Interviewer: The target is the BGL operon antiterminator BglG from Lactococcus: MSDESNGFKKAKLVSSIINLVKYASMCELNTASIHYNRFLIHVRYFADRFFSNLLIDEADGLYKQMWHLYPIEMGIALRIAEYIMQTYQIKIPESELAYLGVHINRLIQYSSNGTKKGQILEK

The starting antibody Fv, numbered sequentially along each chain, is: VH: EVQLQQSGAELVKAGASVKLSCPASGLELDDYLSHWVKQRPEQGLEWIGRILEEIDITKFDPKFQGKATITADTSSNTAYLQLSSLTSEDTAVYYCARRENVALAYWGQGTTLTVSS VL: DIQMTQSSSSFSVSLGDRVTITCKATEDISNNLAWYQQKPGSAPRLLISGNKNLHTGVPSRFSGSGSGKDYTLSITSLQTEDVATYYCQQFSYGKLTFGGGTKLEIK

The predicted pose of the binder on its target:
Amino acid sequence: MSDESNGFKKAKLVSSIINLVKYASMCELNTASIHYNRFLIHVRYFADRFFSNLLIDEADGLYKQMWHLYPIEMGIALRIAEYIMQTYQIKIPESELAYLGVHINRLIQYSSNGTKKGQILEK
Amino acid sequence: EVQLQQSGAELVKAGASVKLSCPASGLELDDYLSHWVKQRPEQGLEWIGRILEEIDITKFDPKFQGKATITADTSSNTAYLQLSSLTSEDTAVYYCARRENVALAYWGQGTTLTVSS
Amino acid sequence: DIQMTQSSSSFSVSLGDRVTITCKATEDISNNLAWYQQKPGSAPRLLISGNKNLHTGVPSRFSGSGSGKDYTLSITSLQTEDVATYYCQQFSYGKLTFGGGTKLEIK
């Protein structure tokens, strides 16, 4: 059915985002960890919204605050947005980029066998 | 198991303020948006606002700006709703809820607030 | 601001019926709609997100349909546990707005 073709596109987008984050973060990601699985769930939700035309667009200042607080993670989110623009010719709302940044930040802070927050940031 | 265990019923005089709490228990929720919803007796659901707990950014329905304050304590995984200058119109059940994807998937049991004259 | 209208505040229904509940938005909300079930004394329960995505643990007799401004929750073969109040809720343009609710009552 036509939804099976969209299912393949969703899986490809999820995989592309995960690989981009792995490469761009330069962190060893433990794919068995709860933190990685939470991140994967959020990326799947993003892909669902993307192909369902349900992208979140809220004017709440989160995007600006995320750039102030977590510029590295927002840089990674921006690279995801560039990939999506190149591949699908679709601009992602700033709210969605901010949420991606939040999820990338959580992943990085708990990467490498659940290392506690702060230990990673001191590098 | 995720649970949102809201604070108990409150009886408060008109003109006062009240602070309601919503501690979450279980494994960490990875939804950073806690929402508050009002329901007056025999009435429908009314969205108050939400907070992104990690960075303390809030958004409110315009009807509640100046009435409601939403805060969070990430160390105790607790969201708070404060209501000021209470009137009889504030008598309601107040729910906390957490968003999963594009909908409110987890709900507290509700806190009944009664405002007396 | 977007308003959500559920035109019927209550329905009298019989067990086994097919029931449809409608929800109308003042603007096109592009399937950014959720449905909730609420029983007296209990918190709302999420049934459907994104108009068509059945939430985990919700029976398959529930479904969402519609598009644009007009949306419908359907219950096939109504069960006794389905007697409740149903709310639609939009999630568009940075706001959450609930419909007024539709209460199902057994004849």

Designer: Every structure and outcome here is a computed prediction, with no lab measurement behind it.

Interviewer: Light N32, in CDR-L1, only grazes target L54. Is light N32Y harmful or helpful to the complex?

Designer: Helpful, by the prediction, so this variant becomes the parent. The tyrosine lies against target L54 and L55 and hydrogen-bonds to the L55 backbone, while heavy Y32 loses its hydrogen bond to target R106. The longer aromatic side chain probably covers loop leucines that asparagine hardly reaches.

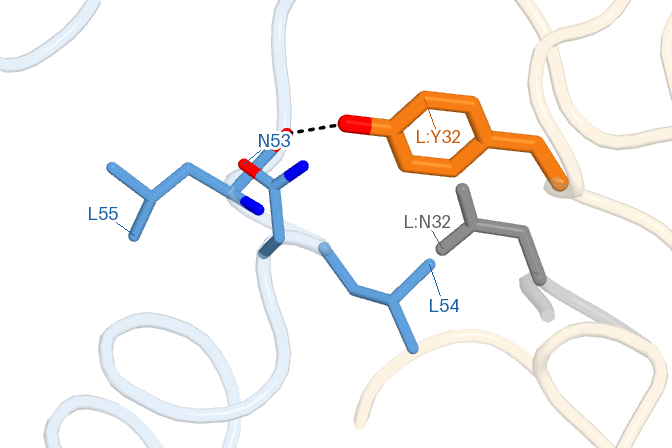
Light N32Y beside target N53, L54 and L55, with the old side chain gray, the new one orange and target residues blue. Only one of the repeated predictions is pictured each time, with dashes for its possible hydrogen bonds; a bond that most other predictions lack is treated as absent in the text.

Interviewer: Heavy R99, in CDR-H3, forms a salt bridge with target E58. If the parent acquires heavy R99V, which way does binding move?

Designer: Sharply downward, the prediction says, so the arginine stays. The variant cannot be placed reliably on the target. A short, uncharged valine cannot pair with glutamate, which suggests that this salt bridge is an anchor.

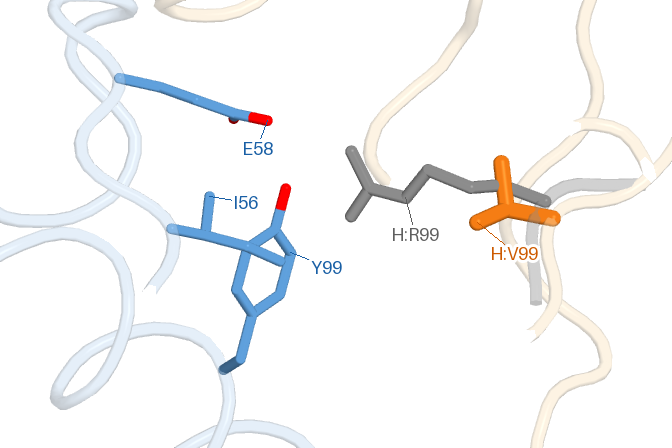
Heavy R99V, laid onto the parent's pose, near target I56, E58 and Y99.

Interviewer: Heavy E28, in CDR-H1, rests against target R38. Does heavy E28Q improve binding over the parent?

Designer: No, predicted binding is on a par, and the parent stands. Glutamine rests against target R38 too, so the contact seems not to need a negative charge.

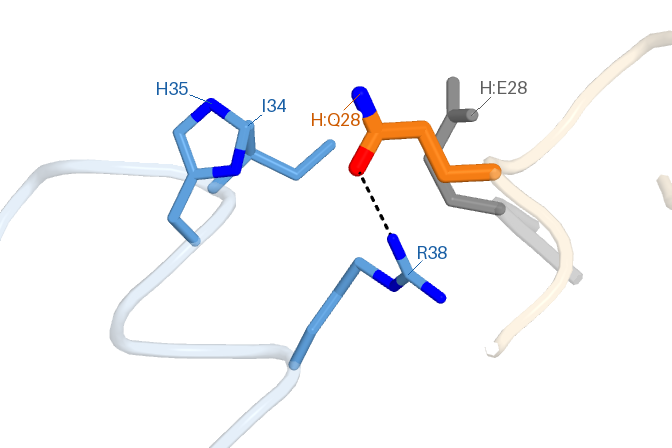
Heavy E28Q near target I34, H35 and R38.

Interviewer: Light N31, in CDR-L1, brushes target L54. Before I order light N31R, does it hurt binding?

Designer: Yes, predicted binding suffers, and the change is dropped. No trustworthy pose emerges, so contacts cannot explain the loss. A long, charged side chain may be awkward beside that leucine.

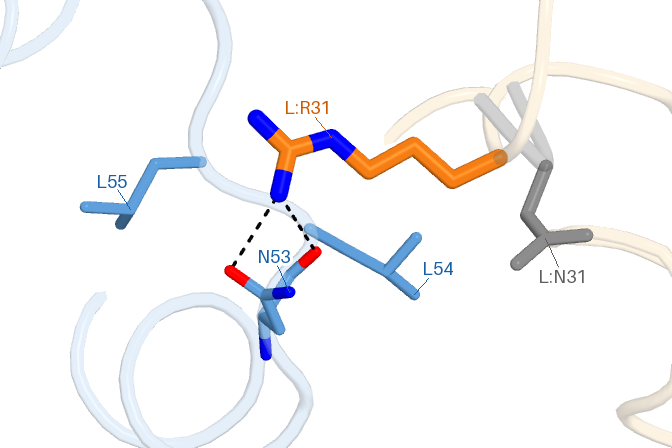
Light N31R near target N53, L54 and L55.

Interviewer: Heavy L52, in CDR-H2, sits against target L62. Does heavy L52Y help or harm?

Designer: Neither; it is predicted to be roughly neutral and is not kept. Tyrosine holds on to target L62 and also reaches target Y99. There appears to be room for a ring, but no reward for the extra bulk.

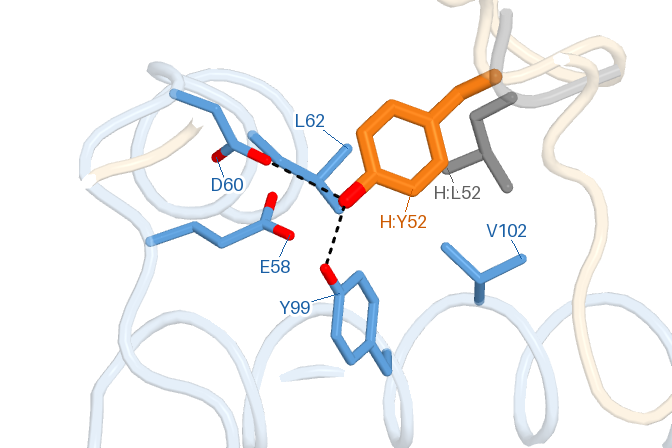
Heavy L52Y among target E58, D60, L62, Y99 and V102.

Interviewer: Heavy Y32, in CDR-H1, has no consistent target contact in this parent. Where would heavy Y32I take binding?

Designer: Probably nowhere; the prediction stays flat and the tyrosine remains. Isoleucine meets target Y99, V102 and H103, heavy L27 reaches target I34, and heavy D30 gains a hydrogen bond to target H42. The contacts don't explain why these additions bring no benefit.

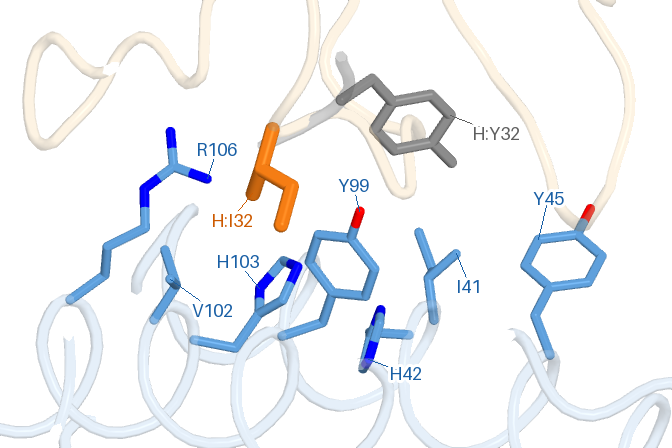
Heavy Y32I with target residues including H42, Y99, V102 and H103.

Interviewer: Heavy I55, in CDR-H2, touches target M66 and Y70. Does the heavy I55F variant bind better than the parent?

Designer: Yes, predicted binding improves greatly, making it the new parent. Phenylalanine nestles among target L62, Q65, M66, L69 and V102. Its broad ring likely fills this mostly hydrophobic helical patch better than isoleucine does. Nearby, heavy I57 gains contact with target D60 and heavy K59 hydrogen-bonds to the backbone of target E58, while heavy E54 loses contact with target R106.

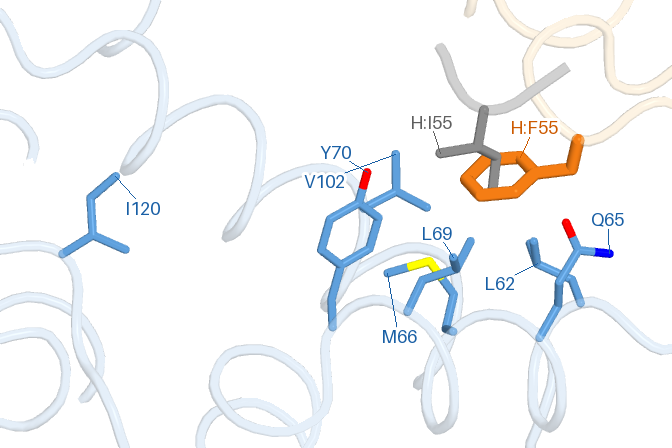
Heavy I55F among target L62, Q65, M66, L69, Y70 and V102.

Interviewer: Heavy E28 now only skims target R38. If I order heavy E28Y, does binding suffer?

Designer: No, it is essentially neutral in the prediction, and the parent is unchanged. The ring leans on target I34 and R38. With glutamate, glutamine and tyrosine faring alike, this position probably contributes little.

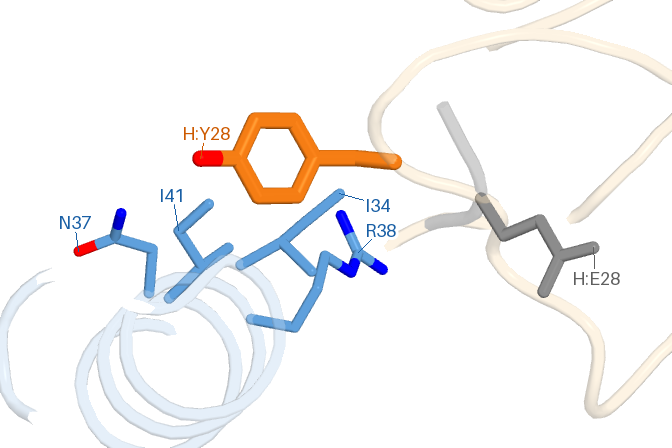
Heavy E28Y near target I34, N37, R38 and I41.

Interviewer: Heavy L33, in CDR-H1, makes glancing contact with target Y99. Is heavy L33Q helpful or harmful?

Designer: Neither, as modelled, so leucine stays. Glutamine hydrogen-bonds to target E58 and Y99, and heavy Y32 picks up target H103. The new bonds may only repay the cost of taking a polar group out of water.

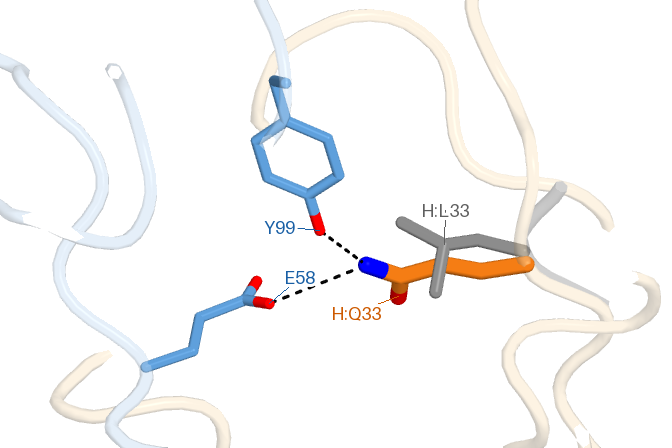
Heavy L33Q beside target E58 and Y99.

Interviewer: Heavy E54, in CDR-H2, has no stable partner on the target in this parent. Which way would binding go with heavy E54V?

Designer: Far downward, by the prediction, so the change is discarded. Valine finds no partner either. Heavy F55 gains target Y70, but heavy I57 loses target D60, heavy K59 loses its bond to the target E58 backbone, and heavy V102 loses target I56. Valine may shift how the loop sits. The charge may also matter, since this glutamate pairs with target R106 in the starting design.

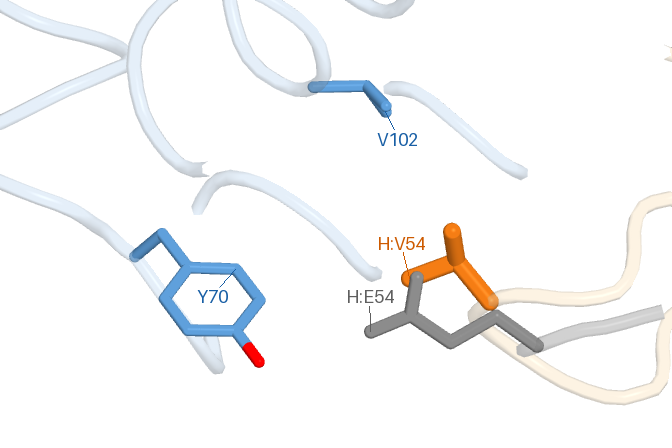
Heavy E54V with target Y70 and V102.

Interviewer: Light Y93, in CDR-L3, lies against target D57. Is binding improved with light Y93H?

Designer: No, computed binding is level with the parent, which stays. Histidine hydrogen-bonds to the backbone of target D57, apparently an even trade for the tyrosine's packing.

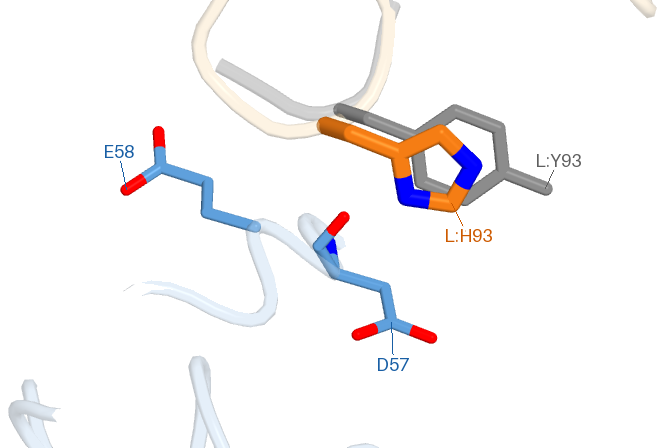
Light Y93H beside target D57 and E58.

Interviewer: Heavy L52 still sits against target L62. Before heavy L52I goes on the order sheet, does it hurt?

Designer: No, it is actually predicted to help, and this variant becomes the parent. Isoleucine only brushes target D60, L62 and Y99. The gains appear in CDR-H1, where heavy D30 settles against target R106 in a salt bridge and heavy D31 pairs with target R38. Since tyrosine is neutral here in an earlier parent, shape may matter more than size: branching near the backbone could let the neighbouring loop sit better.

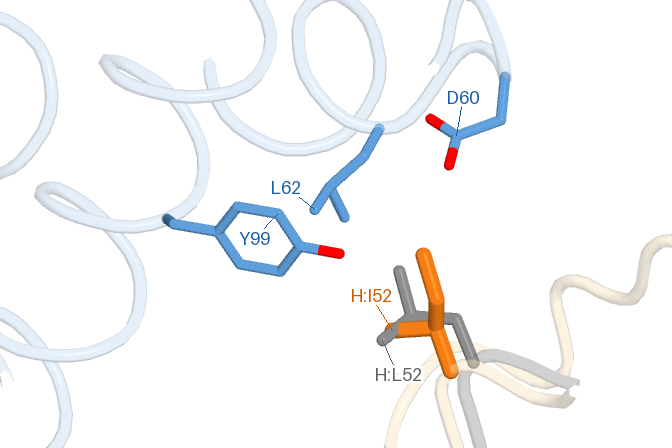
Heavy L52I near target D60, L62 and Y99.

Interviewer: Light S30, in CDR-L1, hardly reaches target L54. Does light S30R harm or help the complex?

Designer: Neither; the prediction is about even, and serine stays. Arginine just skims target N53 and L54. Heavy V102 trades target I56 for target R49, and light F91 also loses target I56. The position probably lies at the rim, where a long side chain can point into water.

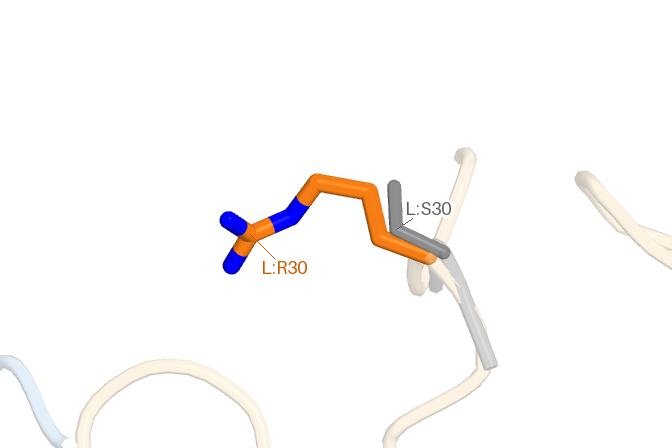
Light S30R, with no target residue close enough to be drawn.

Interviewer: Light G50, in CDR-L2, is in faint contact with target L54. If the parent takes on light G50K, where does binding move?

Designer: Steeply downward, as predicted, so glycine is retained. There is no dependable pose to inspect. Lysine may crowd the target loop or be repelled by nearby target R49, or the antibody's backbone may need glycine's flexibility.

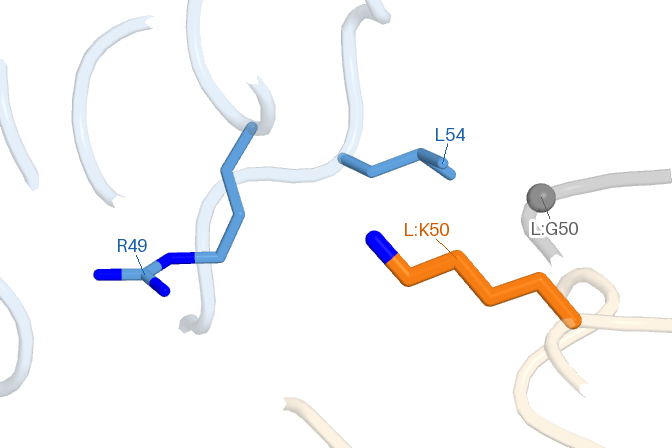
Light G50K near target R49 and L54.

Interviewer: Heavy K59, in CDR-H2, hydrogen-bonds to the backbone of target E58. Does heavy K59Y improve on the parent?

Designer: No, predicted binding falls a long way, and lysine stays. The variant's placement is uncertain. A flexible, positive side chain plausibly suits the acidic loop around target E58 and D60 much better than a bulky neutral ring.

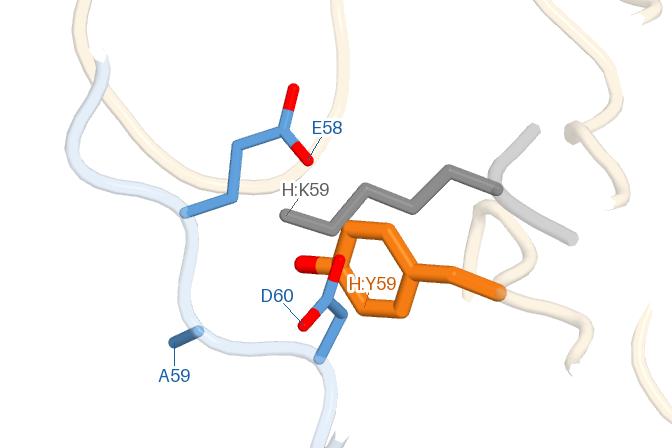
Heavy K59Y beside target E58, A59 and D60.

Interviewer: Light F91, in CDR-L3, presses against target I56. Would ordering light F91N cost any binding?

Designer: No, it is predicted to be essentially neutral, and it is not carried forward. Asparagine only grazes target E58. Heavy Y32 loses target Y45 and heavy V102 loses target I56, while heavy L33, F55 and V102 gain target Y99, Q65 and R49, respectively. These shifts may cancel out.

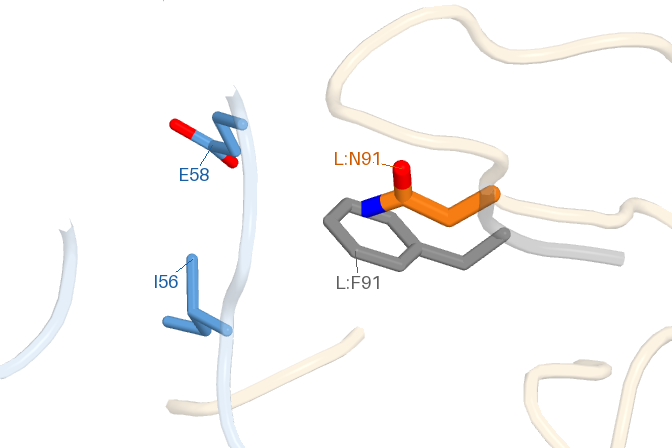
Light F91N near target I56 and E58.

Interviewer: Which design comes out best overall?

Designer: The one carrying light N32Y, heavy I55F and heavy L52I. It is predicted to bind far better than the start, with a confidently modelled interface. Its sequence is: VH: EVQLQQSGAELVKAGASVKLSCPASGLELDDYLSHWVKQRPEQGLEWIGRIIEEFDITKFDPKFQGKATITADTSSNTAYLQLSSLTSEDTAVYYCARRENVALAYWGQGTTLTVSS VL: DIQMTQSSSSFSVSLGDRVTITCKATEDISNYLAWYQQKPGSAPRLLISGNKNLHTGVPSRFSGSGSGKDYTLSITSLQTEDVATYYCQQFSYGKLTFGGGTKLEIK

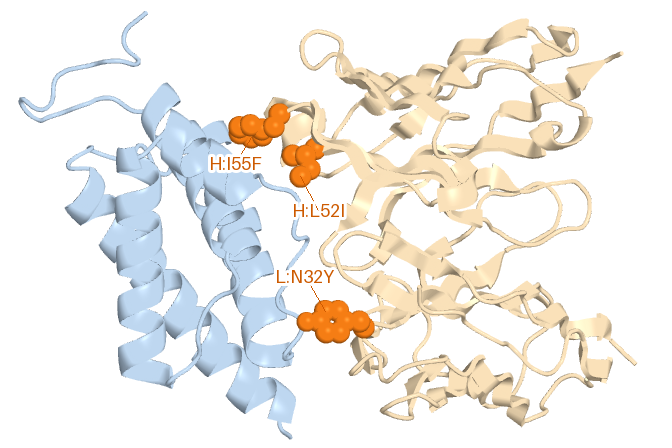
The whole final complex, with the target pale blue, the binder pale orange and side chains that differ from the start as orange spheres.

Interviewer: What does this target want from a binder?

Designer: The predictions favor aromatic side chains at its hydrophobic patches: phenylalanine at heavy 55 against target L62, M66, L69 and V102, and tyrosine at light 32, covering target L54 and bonding to the target L55 backbone. At heavy 52 they prefer isoleucine, apparently for its effect on neighbouring contacts.

They also favor matched charges. Positive heavy R50, R99 and K59 face the acidic loop at target E58 and D60, while acidic heavy D30, D31 and E54 face the patch formed by target R38 and R106. Variants support keeping heavy R99, K59 and E54; the case for the others rests on modelled contacts alone, as it does for heavy E100 and N101, which hydrogen-bond to target Y45 and R49.

The predictions argue against valine at heavy 54 or 99, tyrosine at heavy 59, and long positive side chains at light 31 or 50. Heavy 28, 32 and 33 and light 30, 91 and 93 tolerate the changes tried, but new contacts there bring no predicted gain.